Tuning a minibinder against the ferric uptake regulation protein

The ferric uptake regulation protein, or Fur, is a bacterial regulator of the genes that manage iron. The site considered here is mostly helical, with a small loop of alanines and glycine, a pair of prolines, and several tyrosines and arginines.

The target sequence is: MHDHSHHDHHHHHHAPLDTQLAEAEALCRKSGAQLTPLRRQVLALVLKAEQPVGAYALLDQLKAERAGAAPPTVYRALDFLLEQGLIHRVESLNAYVGCVSAGEQHAHQFLICRDCGTTLELSDAGIEAALKAAAAREGFSALKMTVEIEGVCGNCQGA

The starting binder, 66 residues long, is: MTRRERRNRLYPPEYHEFFRRTFAEDNPELARSPEFEDIVERLFLELMARYERETGRPGRDWFRRR

In silico complex, binder last:
Amino acid sequence: MHDHSHHDHHHHHHAPLDTQLAEAEALCRKSGAQLTPLRRQVLALVLKAEQPVGAYALLDQLKAERAGAAPPTVYRALDFLLEQGLIHRVESLNAYVGCVSAGEQHAHQFLICRDCGTTLELSDAGIEAALKAAAAREGFSALKMTVEIEGVCGNCQGA
Amino acid sequence: MTRRERRNRLYPPEYHEFFRRTFAEDNPELARSPEFEDIVERLFLELMARYERETGRPGRDWFRRR
Repeated sequence: MHDHSHHDHHHHHHAPLDTQLAEAEALCRKSGAQLTPLRRQVLALVLKAEQPVGAYALLDQLKAERAGAAPPTVYRALDFLLEQGLIHRVESLNAYVGCVSAGEQHAHQFLICRDCGTTLELSDAGIEAALKAAAAREGFSALKMTVEIEGVCGNCQGA
Repeated sequence: MTRRERRNRLYPPEYHEFFRRTFAEDNPELARSPEFEDIVERLFLELMARYERETGRPGRDWFRRR
């Protein structure tokens, strides 16, 4: 048994794709829904994407594997996945990301570069706490929180 | 002009057929409804319109793979 006192946070770790999909299937069954093969395939495409992915890009990728796919097919699948809490829509980009922790309710926090489109998801507890506190001062119980910060990333600032 | 006729003028029929099959698989009780075909036609056109609105691209351009 090895004991490390060293903190090593060089990588953001996500569960393997197959594990995420299995968890998604279990969540759908709990809600009385089914993660059909088409819905599962669309979810996999969103989860594999390095950046938020729009409907057009999803359709293009889906069509390579399913020749008859068209926009209605993708939109129905996306709406289902949104209802199940398995993906989140980045409103300013009209694009989708997978949820970092399927089945958990978290504030989604995005930094979006207006120049190159690079999008980073934050997990800042201070931002989440500040939003909850502000809502509470107005008598709100926060149920869903999304923060989208449009700016210029370090690479684009450096030209 | 019927929804089917409008759809056929605008879009390849194989895309509607694929949508119909997958929609039926997702909604088996509805697939047995006498209204299923009308619902499928209406929804197909509504979702194509959503695509055009949200992407700024004509739905038929998708079929040309531009």

Every structure and binding effect described here is a computed prediction, and nothing has been measured. The binder meets the target mainly through its second and fourth helices. Each variant is made from the best design so far, called the reference, and compared with it.

Does D26P+R50K improve the binder's affinity for the target? No, predicted affinity drops sharply. In the reference, binder Asp26 on helix 2 hydrogen-bonds to target Thr36 and forms a salt bridge with Arg39, while binder Arg50 on helix 4 lies against target Tyr75 and pairs with Asp79. Proline removes a charge and can disturb a helix, and lysine lacks arginine's flat tip. The variant has no reliable bound structure, so either could be responsible.

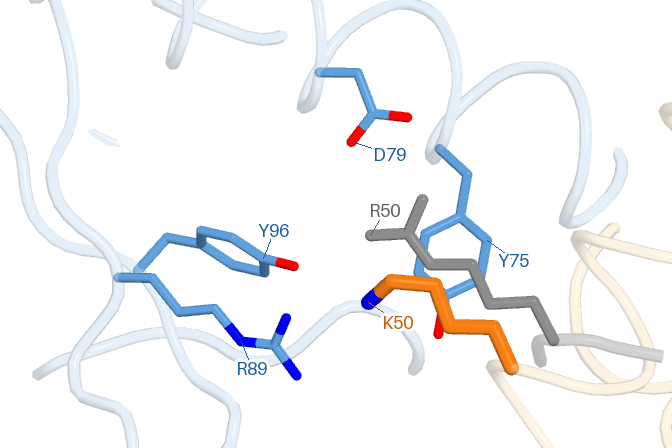
R50K laid onto the reference pose, with the old side chain gray, the new one orange, and target Tyr75, Asp79, Arg89 and Tyr96 blue. Throughout, dashed lines are the polar contacts of just the one model drawn; the description keeps to bonds found in a majority of the models.

What does F18R+L43F+Y51L do to affinity? Nothing meaningful in the prediction, so the reference stays. Binder Arg18 exchanges phenylalanine's packing around the target's small loop for a hydrogen bond to the Ala69 backbone. Binder Phe43 only grazes target Arg76, and Leu51 keeps target Leu59 and Tyr75 but loses Tyr56 and Pro71. Gains elsewhere, including a hydrogen bond from binder Glu54 to target Asn94, may offset the losses.

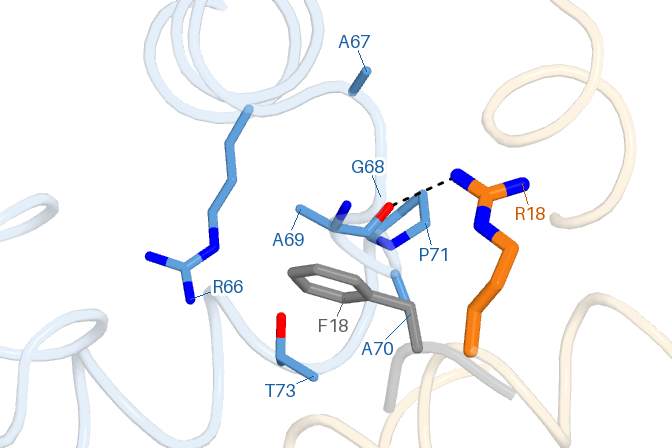
F18R beside the target stretch from Arg66 to Pro71, along with Thr73.

Does R50W favour or disfavour binding? It strongly disfavours predicted binding, and no dependable pose emerges. This mutation comes alone, so the loss belongs to binder position 50. Tryptophan could in principle lie against target Tyr75, but it is bulky and cannot replace the salt bridge to Asp79.

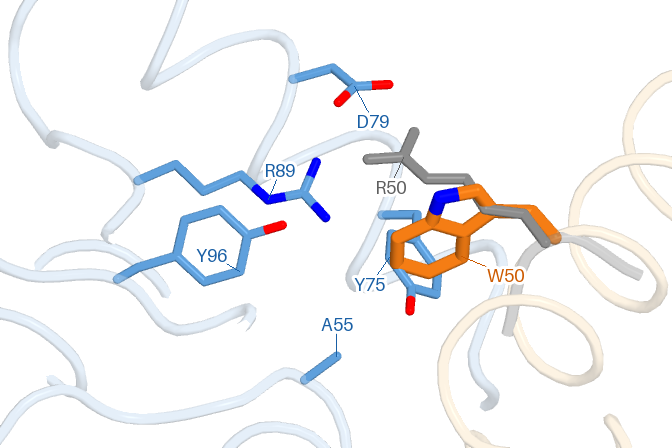
R50W laid onto the reference pose, near target Tyr75, Asp79, Arg89 and Tyr96.

Is it correct to say that R50A+R57Q outperforms the reference? No, it is predicted to underperform by a wide margin. Alanine is too short to make binder Arg50's contacts with target Tyr75 and Asp79, and glutamine replaces a binder loop arginine that rested on target Tyr56. The complex becomes uncertain. Losing Arg50 is a plausible cause, though the two effects are not separated.

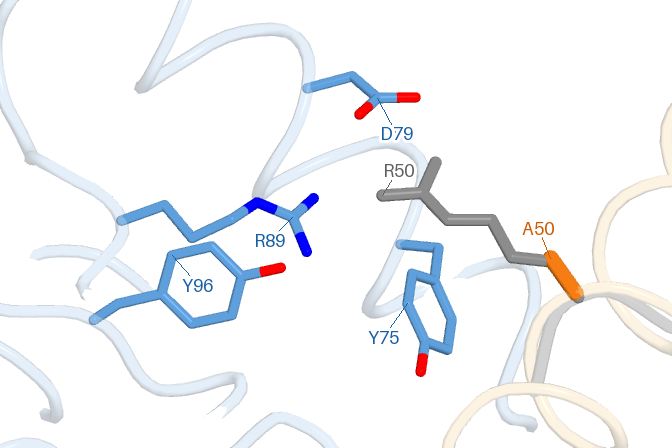
R50A with target Tyr75, Asp79, Arg89 and Tyr96.

Does L47V+E54Y make the binder bind better? No, it is expected to bind far worse, with no clear placement on the target. On helix 4, binder Leu47 touched target Pro72 and Arg76, while Glu54 hydrogen-bonded to target Tyr75 and paired with Arg89. Valine is shorter and less suited to a helix, and tyrosine gives up the negative charge, so both may contribute.

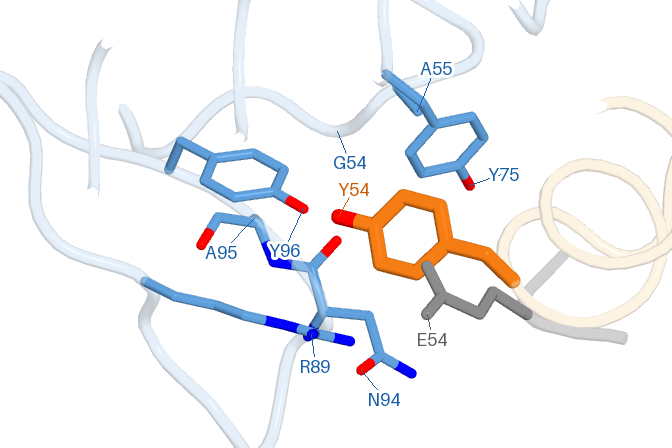
E54Y laid onto the reference pose, among target Tyr75, Arg89, Asn94 and Tyr96.

How would binding shift if the binder took on F18M+L43F+L47V? It would likely weaken, according to the prediction. Binder Phe18 covered the target's small loop, Leu43 and Leu47 both met target Arg76, and Leu47 also reached Pro72. The replacements are all hydrophobic, which suggests that shape matters too, but there is no trustworthy pose to show what goes amiss.

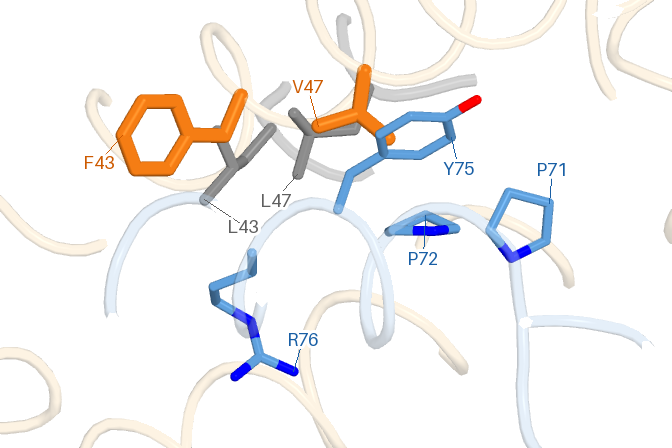
L47V and L43F beside target Pro71, Pro72, Tyr75 and Arg76.

Does F19W+L47Q improve affinity? Yes, predicted affinity improves, and this variant becomes the reference. Binder Gln47 keeps target Pro72 and lies against Tyr75 in place of Arg76. Binder Trp19 only brushes target Thr73, where phenylalanine had packed against Pro72 and Arg76. Elsewhere, binder Thr55 gains target Tyr56, while binder Tyr51 loses Tyr75. Glutamine may suit this partly polar patch, although this pair alone cannot assign the credit.

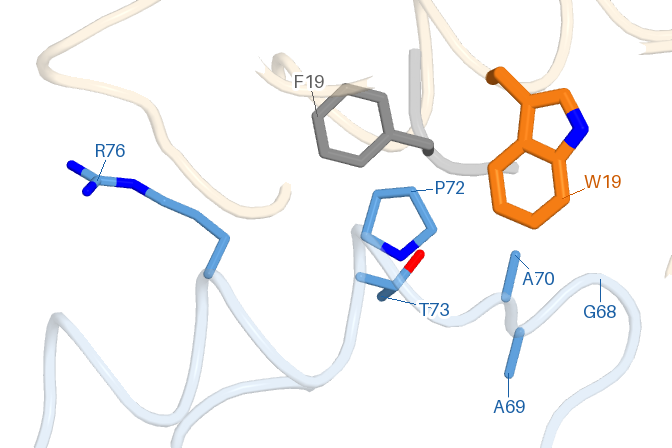
F19W near target Ala70, Pro72, Thr73 and Arg76.

What does N27D+F44L do to affinity? It lowers predicted affinity greatly, leaving the bound arrangement unresolved. Binder Asn27, in a loop, had no lasting contact with the target, while Phe44 on helix 4 sat against target Pro72. Aromatic rings pack well on proline, so leucine may be a poor substitute, but an effect of the new charge cannot be excluded.

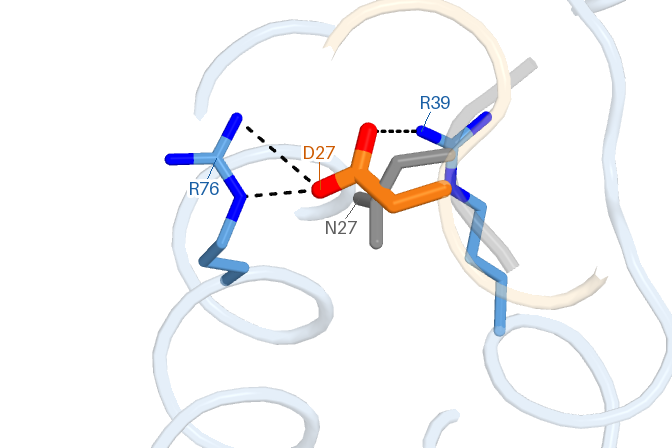
N27D with target Arg39 and Arg76.

Does R50E favour or disfavour binding? It heavily disfavours binding in the prediction. Binder Arg50 paired with target Asp79, and glutamate would put a negative charge beside that acid. No reliable pose confirms the repulsion, but losing the salt bridge would explain both this result and the one with tryptophan.

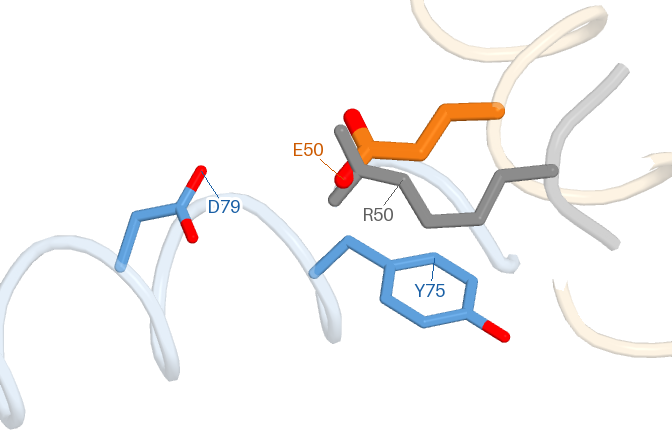
R50E beside target Tyr75 and Asp79.

Does F23Y+D26S+R50Q outperform the reference? No, its computed binding falls far short, with no settled pose. Binder Phe23, which lay against target Arg76, gains a hydroxyl, and Asp26, only loosely touching target Thr36, Leu38 and Arg39 in this reference, loses its charge. Neutral Gln50 cannot form a salt bridge with target Asp79, which may be enough to explain the drop.

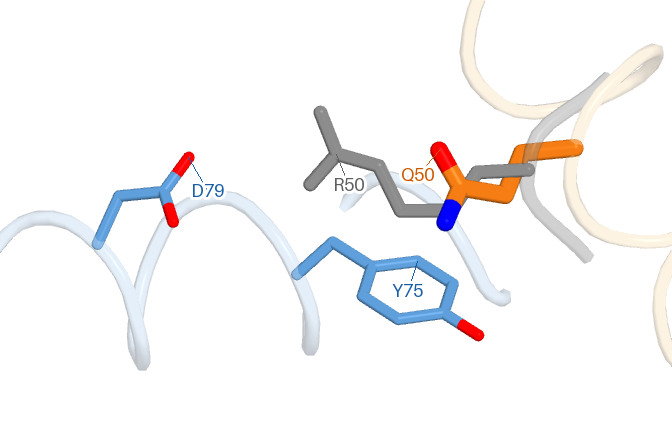
R50Q laid onto the reference pose, next to target Tyr75 and Asp79.

Does W19F make the binder bind better? Yes, predicted binding goes up, and the mutation is kept. Where tryptophan just skimmed target Thr73, the restored binder Phe19 nestles against Pro72, Thr73 and Arg76, so the smaller ring seems to fit better in this setting. The new reference differs from the start only by L47Q, which credits the earlier gain to glutamine.

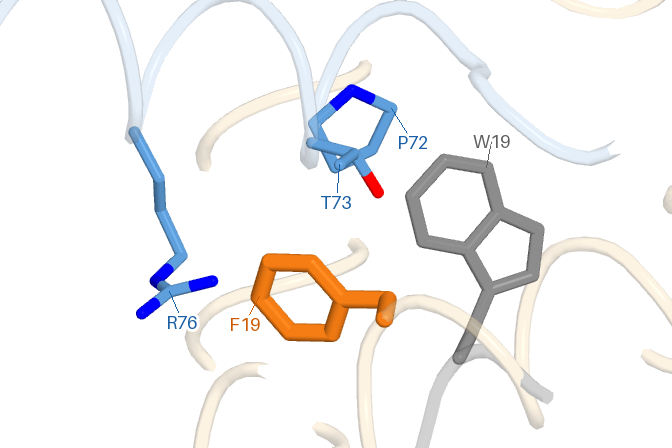
W19F, with the old binder laid onto the new pose, beside target Pro72, Thr73 and Arg76.

How would binding shift with F18S+F23Y+R50E? It is predicted to weaken drastically, and the binder cannot be placed with confidence. Serine removes the binder ring that covered target Gly68 and Thr73, and tyrosine alters the one facing target Arg76. Binder Arg50, here also hydrogen-bonded to target Tyr96, undergoes the charge reversal that was already damaging alone.

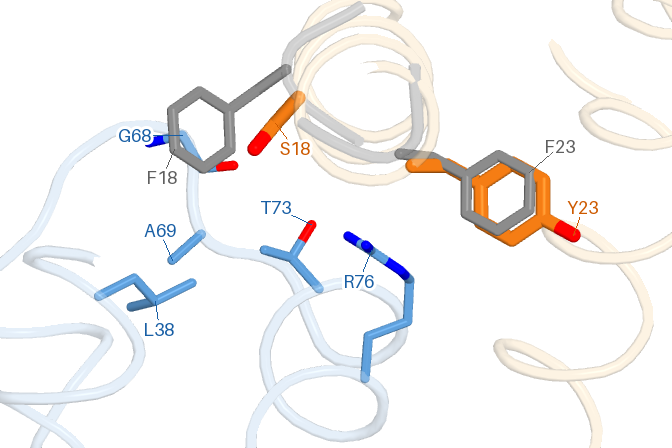
F18S and F23Y laid onto the reference pose, near target Leu38, Gly68, Thr73 and Arg76.

Does T55V improve affinity? No, modelled affinity drops. Binder Thr55 on helix 4 leans on target Tyr56, whereas valine makes no steady contact. The two side chains are nearly the same size, so threonine's hydroxyl may help position this part of the helix.

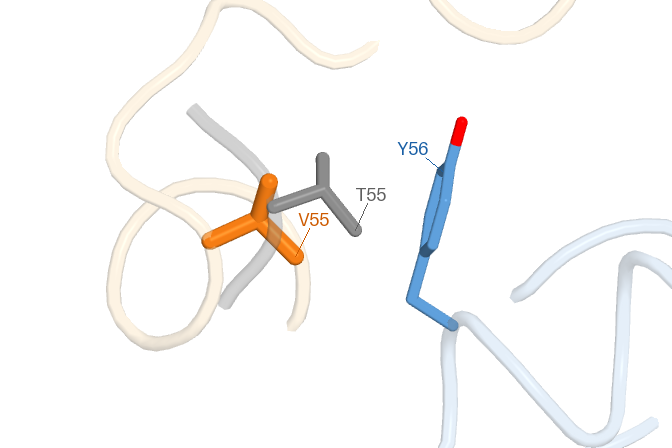
T55V beside target Tyr56.

What does F18L+T22D+N27Q do to affinity? It raises predicted affinity, and all three mutations carry forward. Binder Leu18 sits against target Gly68 and Ala69. Binder Asp22, replacing a threonine that hardly reached the target, forms a salt bridge with Arg66 and a hydrogen bond to Thr73. The longer Gln27 hydrogen-bonds to target Arg76, and binder Glu25 also pairs with Arg66. These polar links plausibly outweigh some packing lost by binder Tyr15 and Trp62, though no single mutation can be credited.

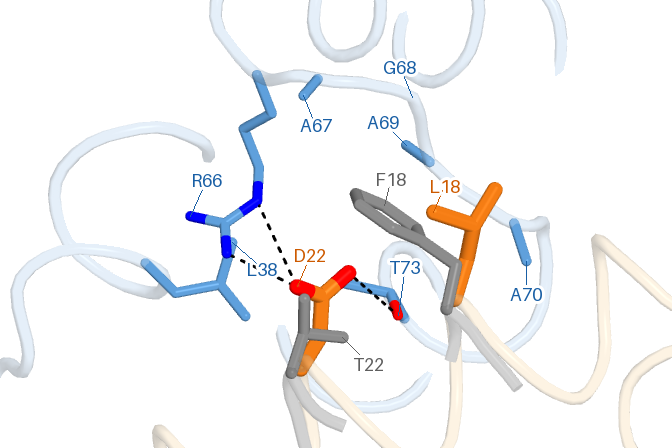
F18L and T22D, with the old binder laid onto the new pose, near target Leu38, Arg66, Gly68, Ala69 and Thr73.

Does Q47H+P58G favour or disfavour binding? It favours predicted binding, and the variant becomes the reference. Binder His47 retains glutamine's contacts with target Pro72 and Tyr75, loop position 58 has no steady target contact before or after, and binder Tyr51 picks up target Ala55. The contacts explain little here. A polar ring may pack better, or glycine may let the loop relax.

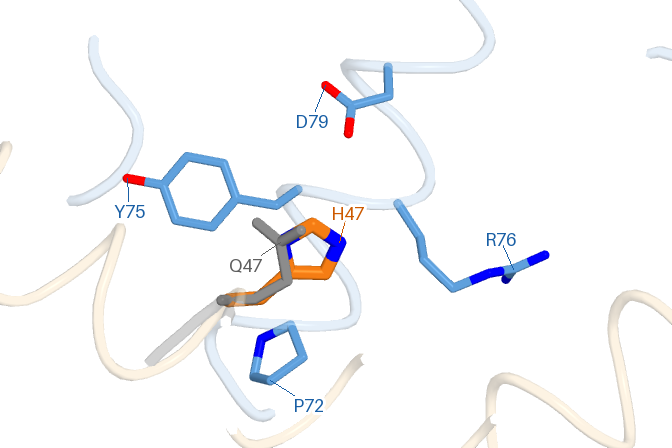
Q47H among target Pro72, Tyr75, Arg76 and Asp79.

Is it correct to say that F23D+H47I outperforms the reference? No, it is predicted to bind much more weakly, without a credible pose. Aspartate might look like a partner for target Arg76, but it removes the binder ring that packed there. Isoleucine puts a branched, nonpolar side chain where binder His47 met target Pro72 and Tyr75. Either change could be costly.

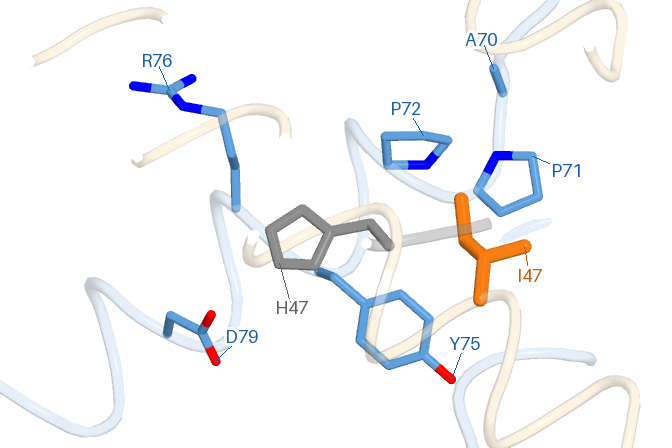
H47I laid onto the reference pose, near target Pro72, Tyr75, Arg76 and Asp79.

Does F19W make this reference bind better? No, predicted binding stays about the same, and Phe19 is retained. This time binder Trp19 reaches target Pro72, Thr73 and Arg76 just as phenylalanine does, although binder Asp26 loses a salt bridge to Arg76. How well the larger ring fits apparently depends on its neighbours, several of which have changed.

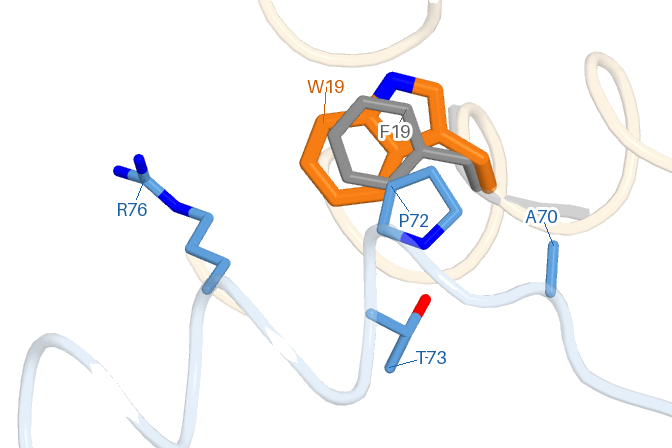
F19W with target Ala70, Pro72, Thr73 and Arg76.

How would binding shift if the binder took on D22R+M48A? It would be expected to weaken severely, and no convincing complex is predicted. Binder Asp22 paired with target Arg66 and hydrogen-bonded to Thr73, so arginine would bring like charges together. Alanine also removes most of binder Met48, which covered target Pro71 and Pro72. Both are plausible causes.

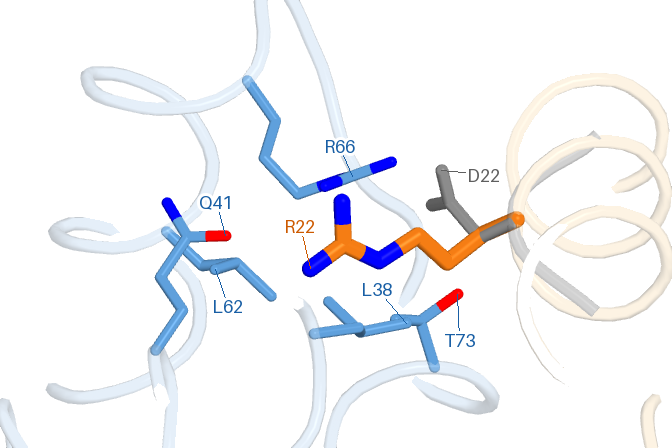
D22R laid onto the reference pose, near target Leu38, Arg66 and Thr73.

Does F19I+E25W+F44M improve affinity? No, computed affinity drops steeply. Binder Ile19 keeps target Pro72 and Thr73 but loses Arg76. Binder Trp25 trades a salt bridge with target Arg66 for packing against Pro37, Leu38 and Arg66, while Met44 still touches target Pro72. The pose shifts, and binder Tyr15 and Leu18 lose contacts around the target's small loop. New hydrogen bonds to the target backbone apparently do not compensate.

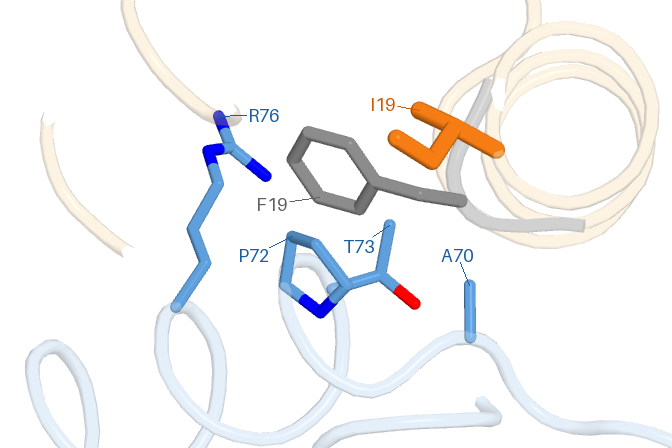
F19I beside target Ala70, Pro72, Thr73 and Arg76.

The best design overall is the reference established by Q47H+P58G. It carries F18L+T22D+N27Q+L47H+P58G relative to the start and is predicted to bind far better, with a confidently modelled interface.

Its sequence is: MTRRERRNRLYPPEYHELFRRDFAEDQPELARSPEFEDIVERLFLEHMARYERETGRGGRDWFRRR

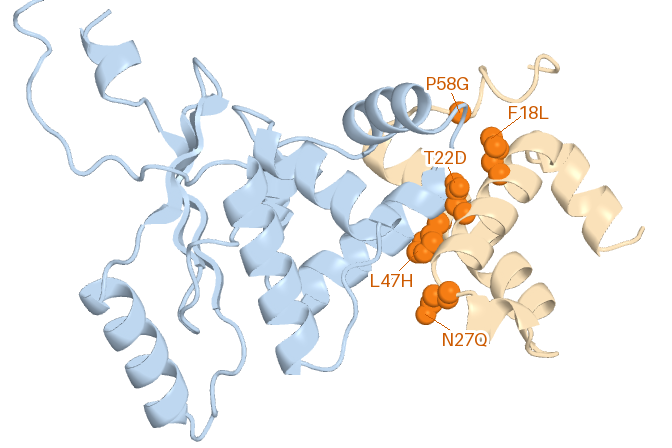
The whole final complex, with the target pale blue, the binder pale orange, and side chains that differ from the start as orange spheres.

The predictions favour a binder that covers the target's prolines and surrounds them with matching charges. Binder Tyr15, Phe19, Phe44, Met48 and Tyr51 supply aromatic and hydrophobic surface over target Pro71 and Pro72, while Leu18 covers the small loop and Phe23 rests on target Arg76. Beside target Pro72 and Tyr75, binder position 47 does best with a polar side chain that can still pack: glutamine helps by itself, and histidine does better in company with Gly58.

Among the charged positions, the clearest preference is for binder Arg50, against target Tyr75 and Asp79, since every variant that replaces it is predicted to bind far worse. The target's arginines are met by acids and an amide: binder Asp22 and Glu25 for Arg66, Asp26 for Arg39 and Arg76, Gln27 for Arg76, and Glu54 for Arg89.

The predictions argue against replacing binder Arg50 or turning Thr55 into valine, and tryptophan at 19 is neutral at best. With less certainty, because those mutations come in groups, they also discourage valine or isoleucine at 47, removing the interface acids, and giving up the aromatic rings at 19, 23 and 44.